The target is a PilZ domain-containing protein from Desulfoluna.

Target sequence: MLDTILVKEDLQAFITCPSCHRVKEQDVSTFMGVECHVKIRCRCSCGHSFHVQLERRQFLRKDVSLPVVCKIEERGYRLSGTVTDLSQSGLRVRLVTSVPLEVGMRVDLSFHLDDRDHSLVEKFGTIRSISDLEVGMAFDSTQHYGKLGLYIEFH

Starting nanobody, numbered sequentially along the chain: EVQLVESGGGLVQPGGSLRLSCAASGRGFESYNMGWFRQAPGKGRELVASILSDWFIEYYPDSVEGRFTISRDNAKRMVYLQMNSLRAEDTAVYYCAAFRRIRGGGIEYYWGQGTQVTVSS

Structure prediction before any mutation:
């Protein structure tokens, strides 16, 4: 039976070794992308190996249609597209034009919400999936201050 | 900056095994999380195994769990991927990656050149 650990909203988890009781705050963002639960194997510095299940709160994806500009500075790309869904952890973009992209590329995202004020959002994301013109991205930070946080939660 | 070189790819029959190796050079190997990604023709690059630097936390997606095992040897600056019970669906270019979170929230990646694995009868 696996012990279950709740993942914090910033994708950190407190993992306790069942043998030596040492606690580690561990960044689990690499494998908790869109998944709500993930099994991992840990090896503590004391030598004990164990499995835990990481669980995080499932965030609803909001279907949207928001024009977006994606800048990938390391390649000099400036790409236009549409945000097609949005959540606290990330977004999906349908690009206008196919270009060579790779998982792990950092993207500067700029788009306006369709709220009353047409609020500007500027966030960094990392590419997690690519299928034809569809690109899934995780936000580099899940802390969303101001209009974006309210939009995701209430709009 | 980390440089990564993969080896060990090849042609194998379904049900067979391969062991991929990744040699790392450059500074700070011990501070990097390591992973193996794969890219099949016409598909995006996907993570198939990762092993984190702080605690040796291993992650595998469902498609490979129980069949693939990642390991690292910090003294030799090597990362390995043992692939067992190979299937045609495992055919892809496999990439070794070193990665860590950077100041400002992004994840920095360094990639190897890739090694081809072909599972075919």
């Amino acid at each position: 039976m696996l012990d279950t650990i709740l993942v914090k909203e910033d994708l950190q988890a407190f993992i306790t070794c069942p043998s030596c009781h040492r606690v580690k705050e561990q960044d689990v963002s690499t494998f908790m992308g869109v998944e709500c639960h993930v099994k991992i194997r840990c090896r503590c510095s004391c030598g004990h190996s164990f499995h835990v299940q990481l669980e995080r709160r499932q965030f609803l994806r909001k279907d949207v249609s928001l024009p977006v500009v994606c800048k990938i500075e390391e390649r000099g790309y400036r790409l236009s597209g549409t945000v097609t869904d949005l959540s606290q952890s990330g977004l999906r973009v349908r690009l206008v034009t196919s270009v060579p992209l790779e998982v792990g590329m950092r993207v500067d995202l700029s788009f306006h919400l369709d709220d009353r004020d047409h609020s500007l959002v500027e966030k960094f994301g990392t590419i997690r999936s690519i299928s034809d013109l569809e690109v899934g991205m995780a936000f580099d930070s899940t802390q969303h201050y101001g209009k974006l946080g309210l939009y995701i939660e209430f709009h | 900056e980390v440089q990564l070189v993969e080896s060990g790819g090849g042609l194998v029959q379904p049900g067979g095994s391969l062991r991929l190796s990744c040699a790392a050079s450059g500074r700070g190997f011990e501070s990097y999380n390591m992973g193996w990604f794969r890219q099949a023709p016409g598909k995006g690059r996907e993570l198939v195994a990762s092993i984190l630097s702080d605690w040796f936390i291993e992650y595998y997606p469902d498609s490979v769990e129980g069949r693939f095992t990642i390991s690292r040897d910090n003294a030799k600056r090597m990362v390995y991927l043992q692939m067992n019970s190979l299937r045609a669906e495992d055919t892809a270019v496999y990439y070794c990656a070193a990665f860590r979170r950077i100041r400002g929230g992004g994840i920095e990646y360094y990639w190897g050149q890739g090694t081809q694995v072909t599972v075919s009868s």

All structures and outcomes here are computed predictions, with no experiment behind them.

## Trial 1: L52H, F99N, R101N

What happens when the binder takes L52H in CDR2, with F99N and R101N in CDR3? The design scores about level with the reference, the best design so far, so the starting sequence stays.

H52 keeps leucine's contact with target F31 and hydrogen-bonds to Q26, while N99 replaces packing against target T30 with a hydrogen bond. N101 gives up arginine's salt bridge to target D27 and its bonds to S29 and D140. The pose also shifts, and gains and losses may cancel.

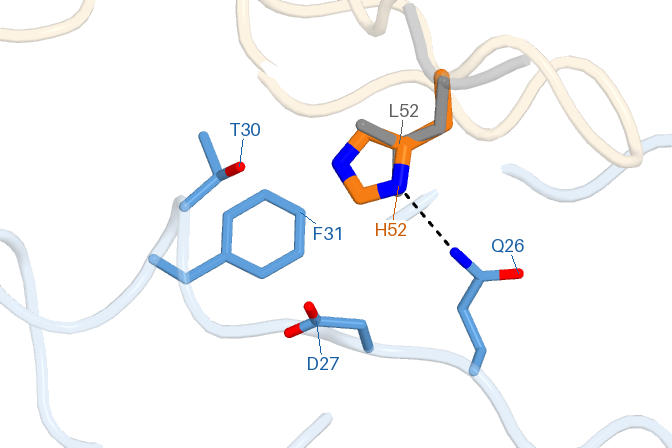
L52H near target Q26, D27, T30 and F31, with the old side chain gray, the new one orange and target residues blue. These views use one predicted model apiece and draw its polar contacts as dashes; the text counts only contacts that most of the models share.

## Trial 2: G105N

Does G105N in CDR3 make a difference? It scores about the same as the reference and is not kept.

The glycine only grazes target D140, whereas asparagine hydrogen-bonds to its backbone. Meanwhile, binder R101 loses its bond to target S29, perhaps offsetting the gain.

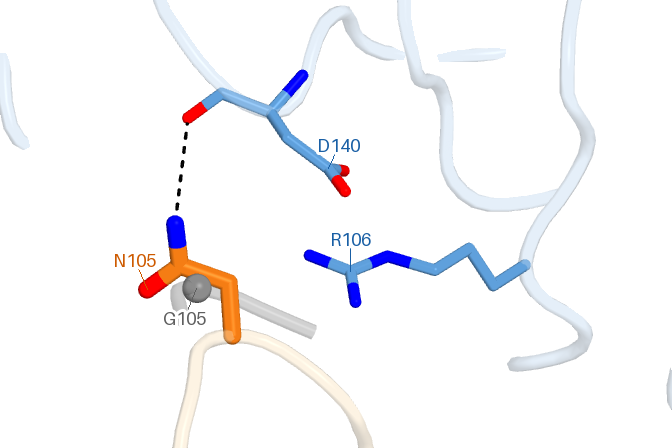
G105N with target R106 and D140.

## Trial 3: F99Q, R101K

How does CDR3 fare with F99Q and R101K? The pair scores on a par with the reference, which stands.

In the reference, F99 rests on target T30 and R101 reaches target D27, S29 and D140. Lysine preserves the positive charge, but the variant cannot be placed reliably, so its contacts offer no explanation.

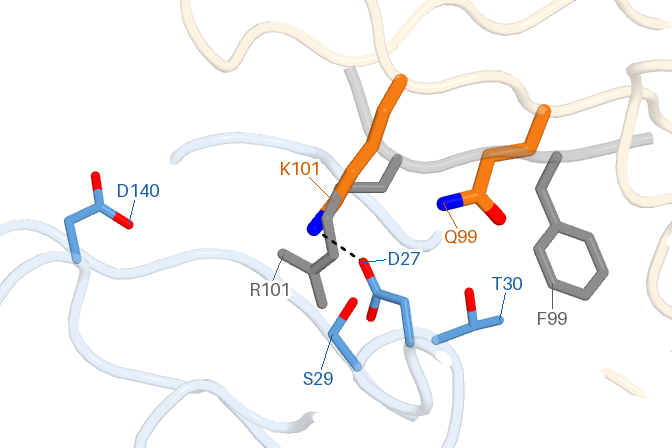
R101K and F99Q with target D27, S29, T30 and D140.

## Trial 4: Y59F

What does Y59F, which removes a hydroxyl from CDR2, do? The design scores level with the reference, and tyrosine stays.

Both rings lie against target F31 and V38, and phenylalanine also reaches I40. On this hydrophobic patch, the ring appears to matter more than the hydroxyl.

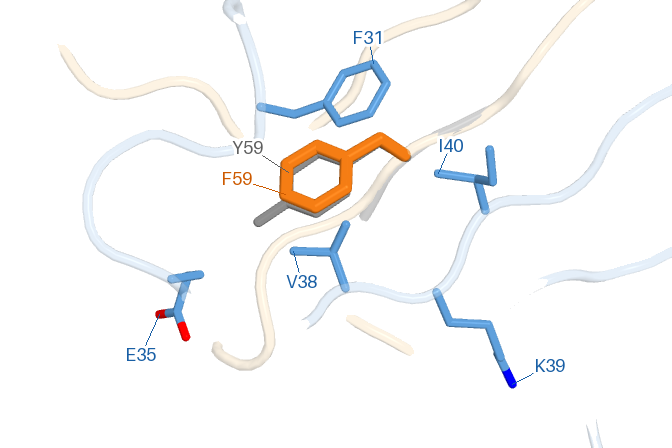
Y59F with target F31, E35, V38, K39 and I40.

## Trial 5: F56W, G105Y, Y109S

What comes of F56W in CDR2, combined with G105Y and Y109S in CDR3? The result scores below the reference and is dropped.

Beforehand, binder F56 leans on target R43, G105 skims target D140, and Y109 covers target G104. The edits add bulk at two positions and remove a ring at the third. With no trustworthy pose for the variant, the cause remains open.

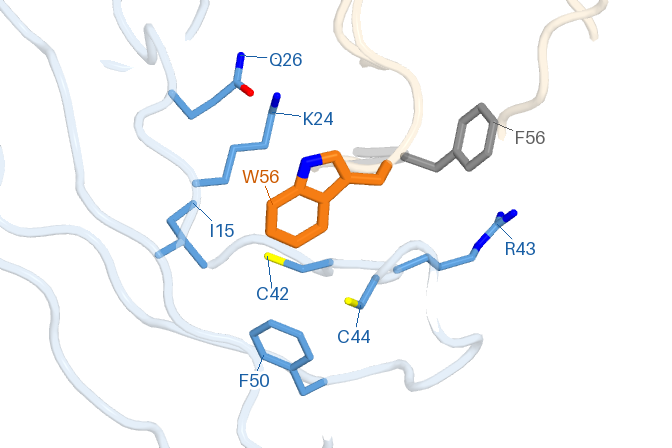
F56W with target I15, K24, Q26, C42, R43, C44 and F50.

## Trial 6: G105T, I107E

Do G105T and I107E in CDR3 change the picture? Together they score about even with the reference, and neither is retained.

T105 brushes target R106 instead of D140. Where I107 makes only light contact, E107 forms a salt bridge with target R128 and a backbone hydrogen bond with target G104. The charges are complementary, but the cost of shedding water may cancel their attraction.

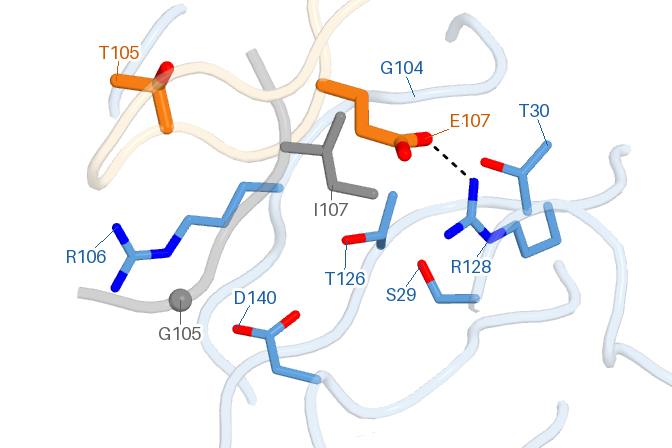
I107E and G105T with target S29, T30, G104, R106, T126, R128 and D140.

## Trial 7: E58A

What follows from trimming a CDR2 side chain with E58A? It scores below the reference, so the edit is discarded.

E58 meets target R41 through a backbone hydrogen bond, side-chain packing and a salt bridge. Alanine could still offer the backbone, but it has no charge and little surface. The variant's placement is uncertain, so it is only an inference that R41 needs a more substantial partner.

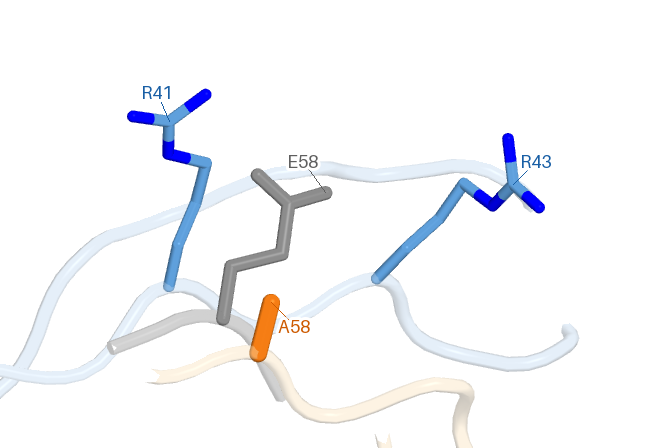
E58A with target R41 and R43.

## Trial 8: F99W, I107N

How do F99W and I107N in CDR3 compare? The pair scores above the reference and replaces it.

W99 keeps the packing against target T30 and adds a hydrogen bond, which tryptophan's ring NH makes possible. N107, like the isoleucine before it, makes only glancing contacts, now including the polar target residues D27, S29 and T30. Elsewhere, binder Y59 gains a bond to target E35 and R101 loses one to target S29. Either edit, or both, could account for the improvement.

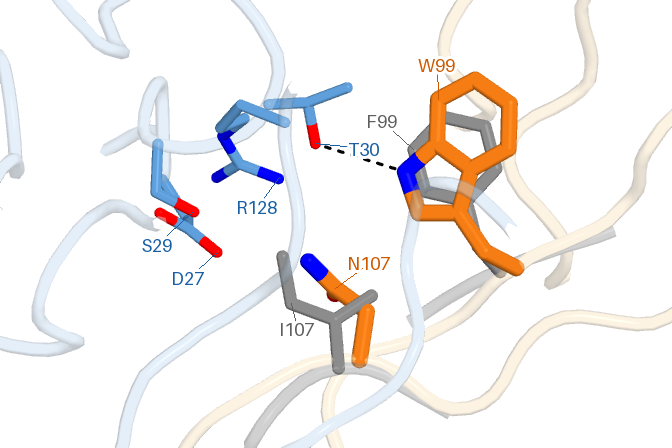
I107N and F99W with target D27, S29, T30 and R128.

## Trial 9: E58Y

What does E58Y do in CDR2? It scores above the reference and is carried forward.

Tyrosine gives up the salt bridge to target R41 but keeps the backbone bond and the packing. Among other rearrangements, binder F56 gains a backbone bond with target R43, extending the pairing along that strand, and N107 bonds to target S29. Aromatic rings sit well against arginine. Considered alongside E58A, this suggests that covering R41 counts for more than matching its charge.

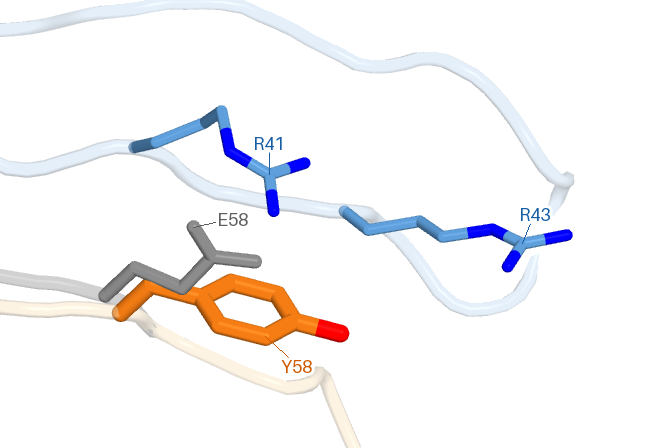
E58Y with target R41 and R43.

## Trial 10: S53N

Does S53N in CDR2 have an effect? The design scores much like the reference, which is unchanged.

Serine and asparagine both sit at the fringe of target K24 and Q26, so the larger side chain finds no firm partner. Binder R101 gains packing against target D27, with no evident benefit.

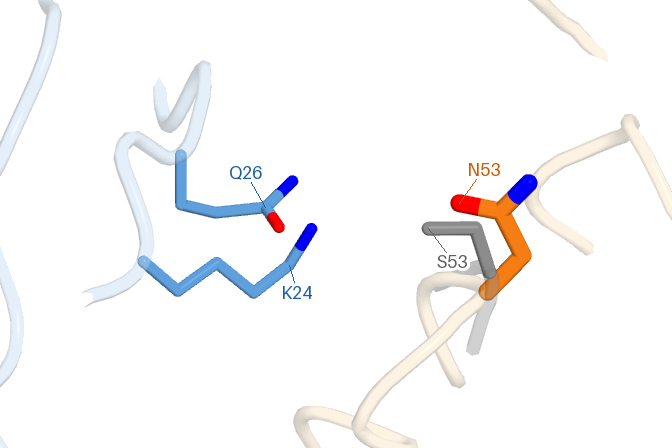
S53N with target K24 and Q26.

## Trial 11: L52S

What happens when L52S shrinks a CDR2 side chain? The variant scores above the reference and takes its place.

Leucine lies against target Q26 and F31, while serine only grazes K24 and Q26. However, binder N33 in CDR1 now hydrogen-bonds to target Q26, and W55 reaches target S45. A small, neutral residue may leave room for its neighbors to settle against the target.

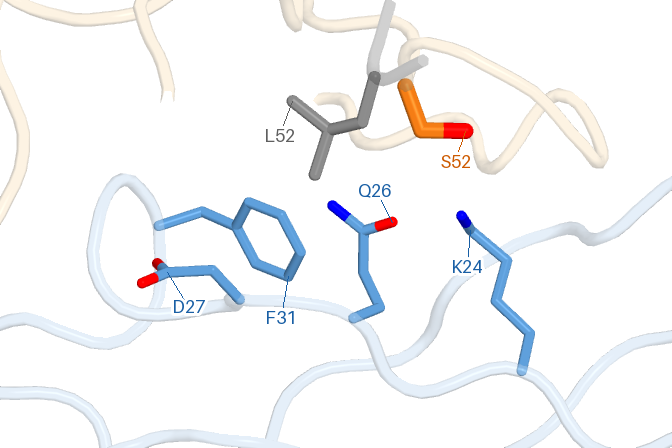
L52S with target K24, Q26, D27 and F31.

## Trial 12: N33D, F56N, G104P

How does the binder respond to N33D, F56N and G104P, one edit in each CDR? The combination scores above the reference, and all three are kept.

D33 maintains the hydrogen bond to target Q26. N56 maintains the backbone bond to target R43, which evidently needs no ring. Binder position 104 has no lasting target contact before or after, though proline may stiffen the loop, and binder N107 gains a bond to target T30. No edit can be credited alone.

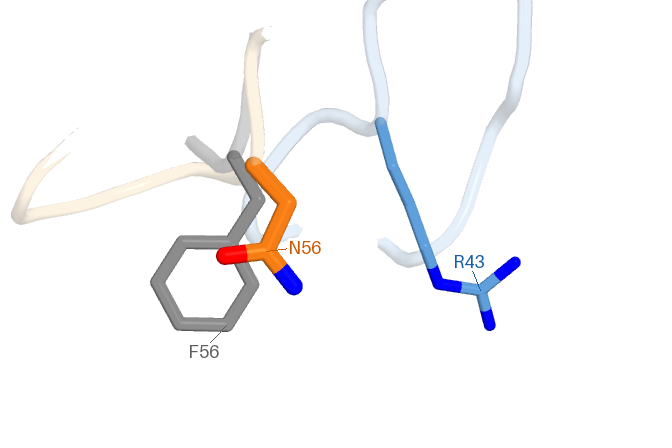
F56N with target R43.

## Trial 13: S53N, Y58E, Y59P

What is the effect of S53N, Y58E and Y59P together in CDR2? They score roughly level with the reference and are set aside.

N53 now lies against target K24 and hydrogen-bonds to it, and E58 restores the salt bridge to target R41. Binder S52 also gains bonds to target K24 and Q26. Against this, P59 holds only target F31, losing tyrosine's contacts with V38 and I40, and binder I57 leaves target K24 and C42. New polar contacts may make up for lost packing.

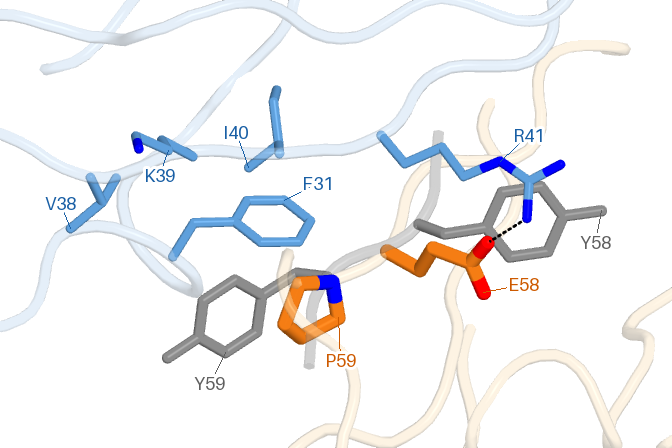
Y59P and Y58E with target F31, V38, K39, I40 and R41.

## Trial 14: Y59P

And Y59P on its own? It scores below the reference, so Y59 remains.

Proline again touches target F31 without reaching V38 or I40. Binder Y60 gains a backbone bond to target K39, but R101 and N107 lose their bonds to target Q12 and T30, respectively. Poorer coverage of the hydrophobic patch is a plausible cause, and the accompanying edits in trial 13 seem to compensate for it.

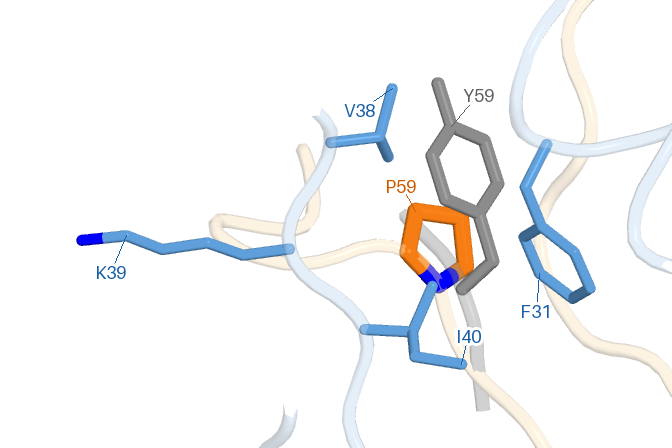
Y59P with target F31, V38, K39 and I40.

## Trial 15: I57W

What does enlarging a CDR2 side chain with I57W bring? The design scores far below the reference and is not adopted.

Isoleucine fits among target K24, Q26, I40 and C42. W57 instead lies against target I15, C17, R22, K24, C44 and F50, the site used by binder W55, which loses its hold on I15, C17 and R22. The new ring seems too large for isoleucine's place and competes with an existing anchor.

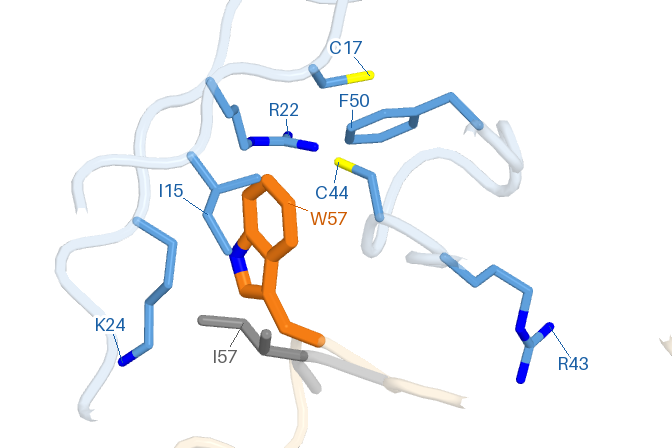
I57W, with the old binder laid onto the new pose, beside target I15, C17, R22, K24, R43, C44 and F50.

## Trial 16: S52D

How does a negative charge in CDR2, through S52D, fare? It scores far below the reference, and serine stays.

Aspartate turns serine's light contact with target K24 into a salt bridge, so the contacts alone do not explain the drop. Binder D54 already pairs with that lysine, and another carboxylate nearby may bring repulsion or be costly to bury. The uncharged residues tried here show no comparable penalty.

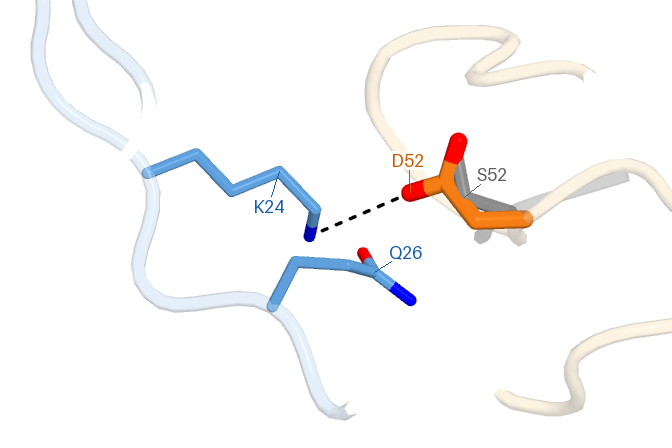
S52D with target K24 and Q26.

## Trial 17: S50G, Y59T

What results from S50G and Y59T in CDR2? The pair scores far below the reference, and both edits are dropped.

Binder position 50 only skims target F31 either way. T59 retains target F31 but loses V38 and I40, as proline does, although binder W99 gains contact with F31. The uncovered patch probably contributes, but glycine may also loosen the binder, and the effects cannot be separated.

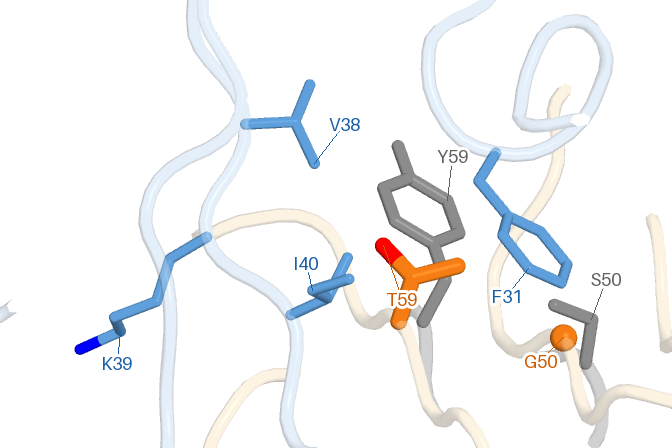
Y59T and S50G with target F31, V38, K39 and I40.

## Trial 18: Y58E, W99S, P104N

Where does Y58E in CDR2, with W99S and P104N in CDR3, leave the design? It scores far below the reference, which is retained.

E58 regains the salt bridge to target R41 but loses the packing. S99 gives up tryptophan's hold on target T30, and N104 merely brushes target R106 and D140. Binder D33, L47 and N56 also lose their respective contacts with target Q26, F31 and R43. Removing two rings may loosen the whole interface, though no single edit is isolated.

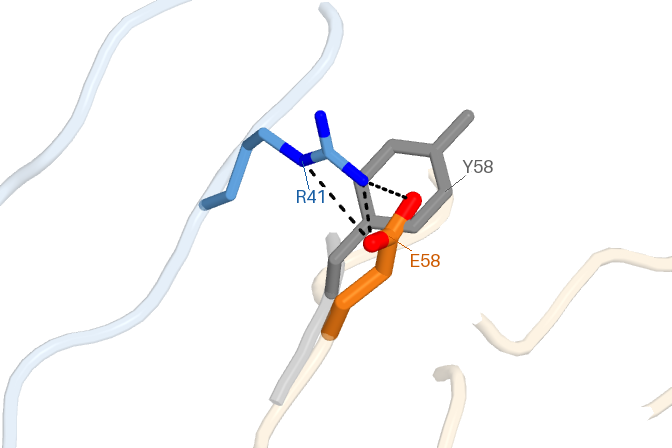
Y58E with target R41.

## The resulting design

The best design overall comes from trial 12 and carries N33D, L52S, F56N, E58Y, F99W, G104P and I107N. It scores far above the start, and its predicted interface is moderately confident.

Final sequence: EVQLVESGGGLVQPGGSLRLSCAASGRGFESYDMGWFRQAPGKGRELVASISSDWNIYYYPDSVEGRFTISRDNAKRMVYLQMNSLRAEDTAVYYCAAWRRIRPGGNEYYWGQGTQVTVSS

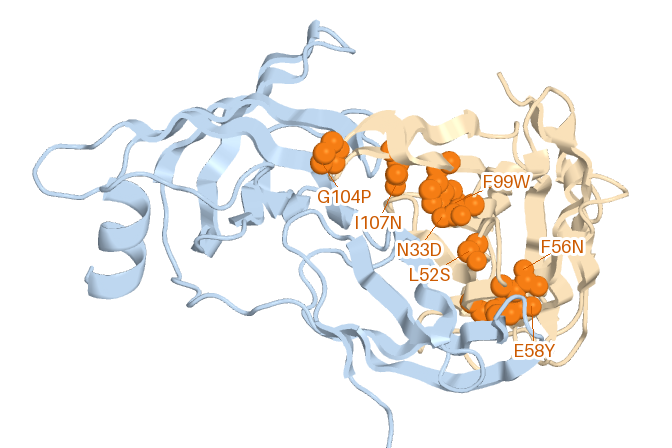
The whole final complex, with the target pale blue, the binder pale orange and side chains that differ from the start shown as orange spheres.

## What this target wants

The predictions favor an interface built around CDR2. Binder W55 covers the site around target I15, C17, C44 and F50, while the more compact I57 fits against I40 and C42. An aromatic ring at binder position 59, tyrosine or phenylalanine, spans target F31, V38 and I40. The backbones of binder N56 and Y58 pair with target R43 and R41, and tyrosine is the preferred side chain tried at 58.

Nearby, the models favor a small, neutral serine at binder position 52, with D54 meeting target K24 and D33 bonding to target Q26. In CDR3, W99 holds target T30, N107 bonds to target D27, S29 and T30, and R101 pairs with target D10 and E25. Support for D33, W99, P104 and N107 comes only from combined edits.

The predictions argue against tryptophan at binder position 57, aspartate at 52, alanine at 58 and losing the ring at 59. An added salt bridge or hydrogen bond does not by itself promise stronger predicted binding, so it is worth checking what each new contact displaces.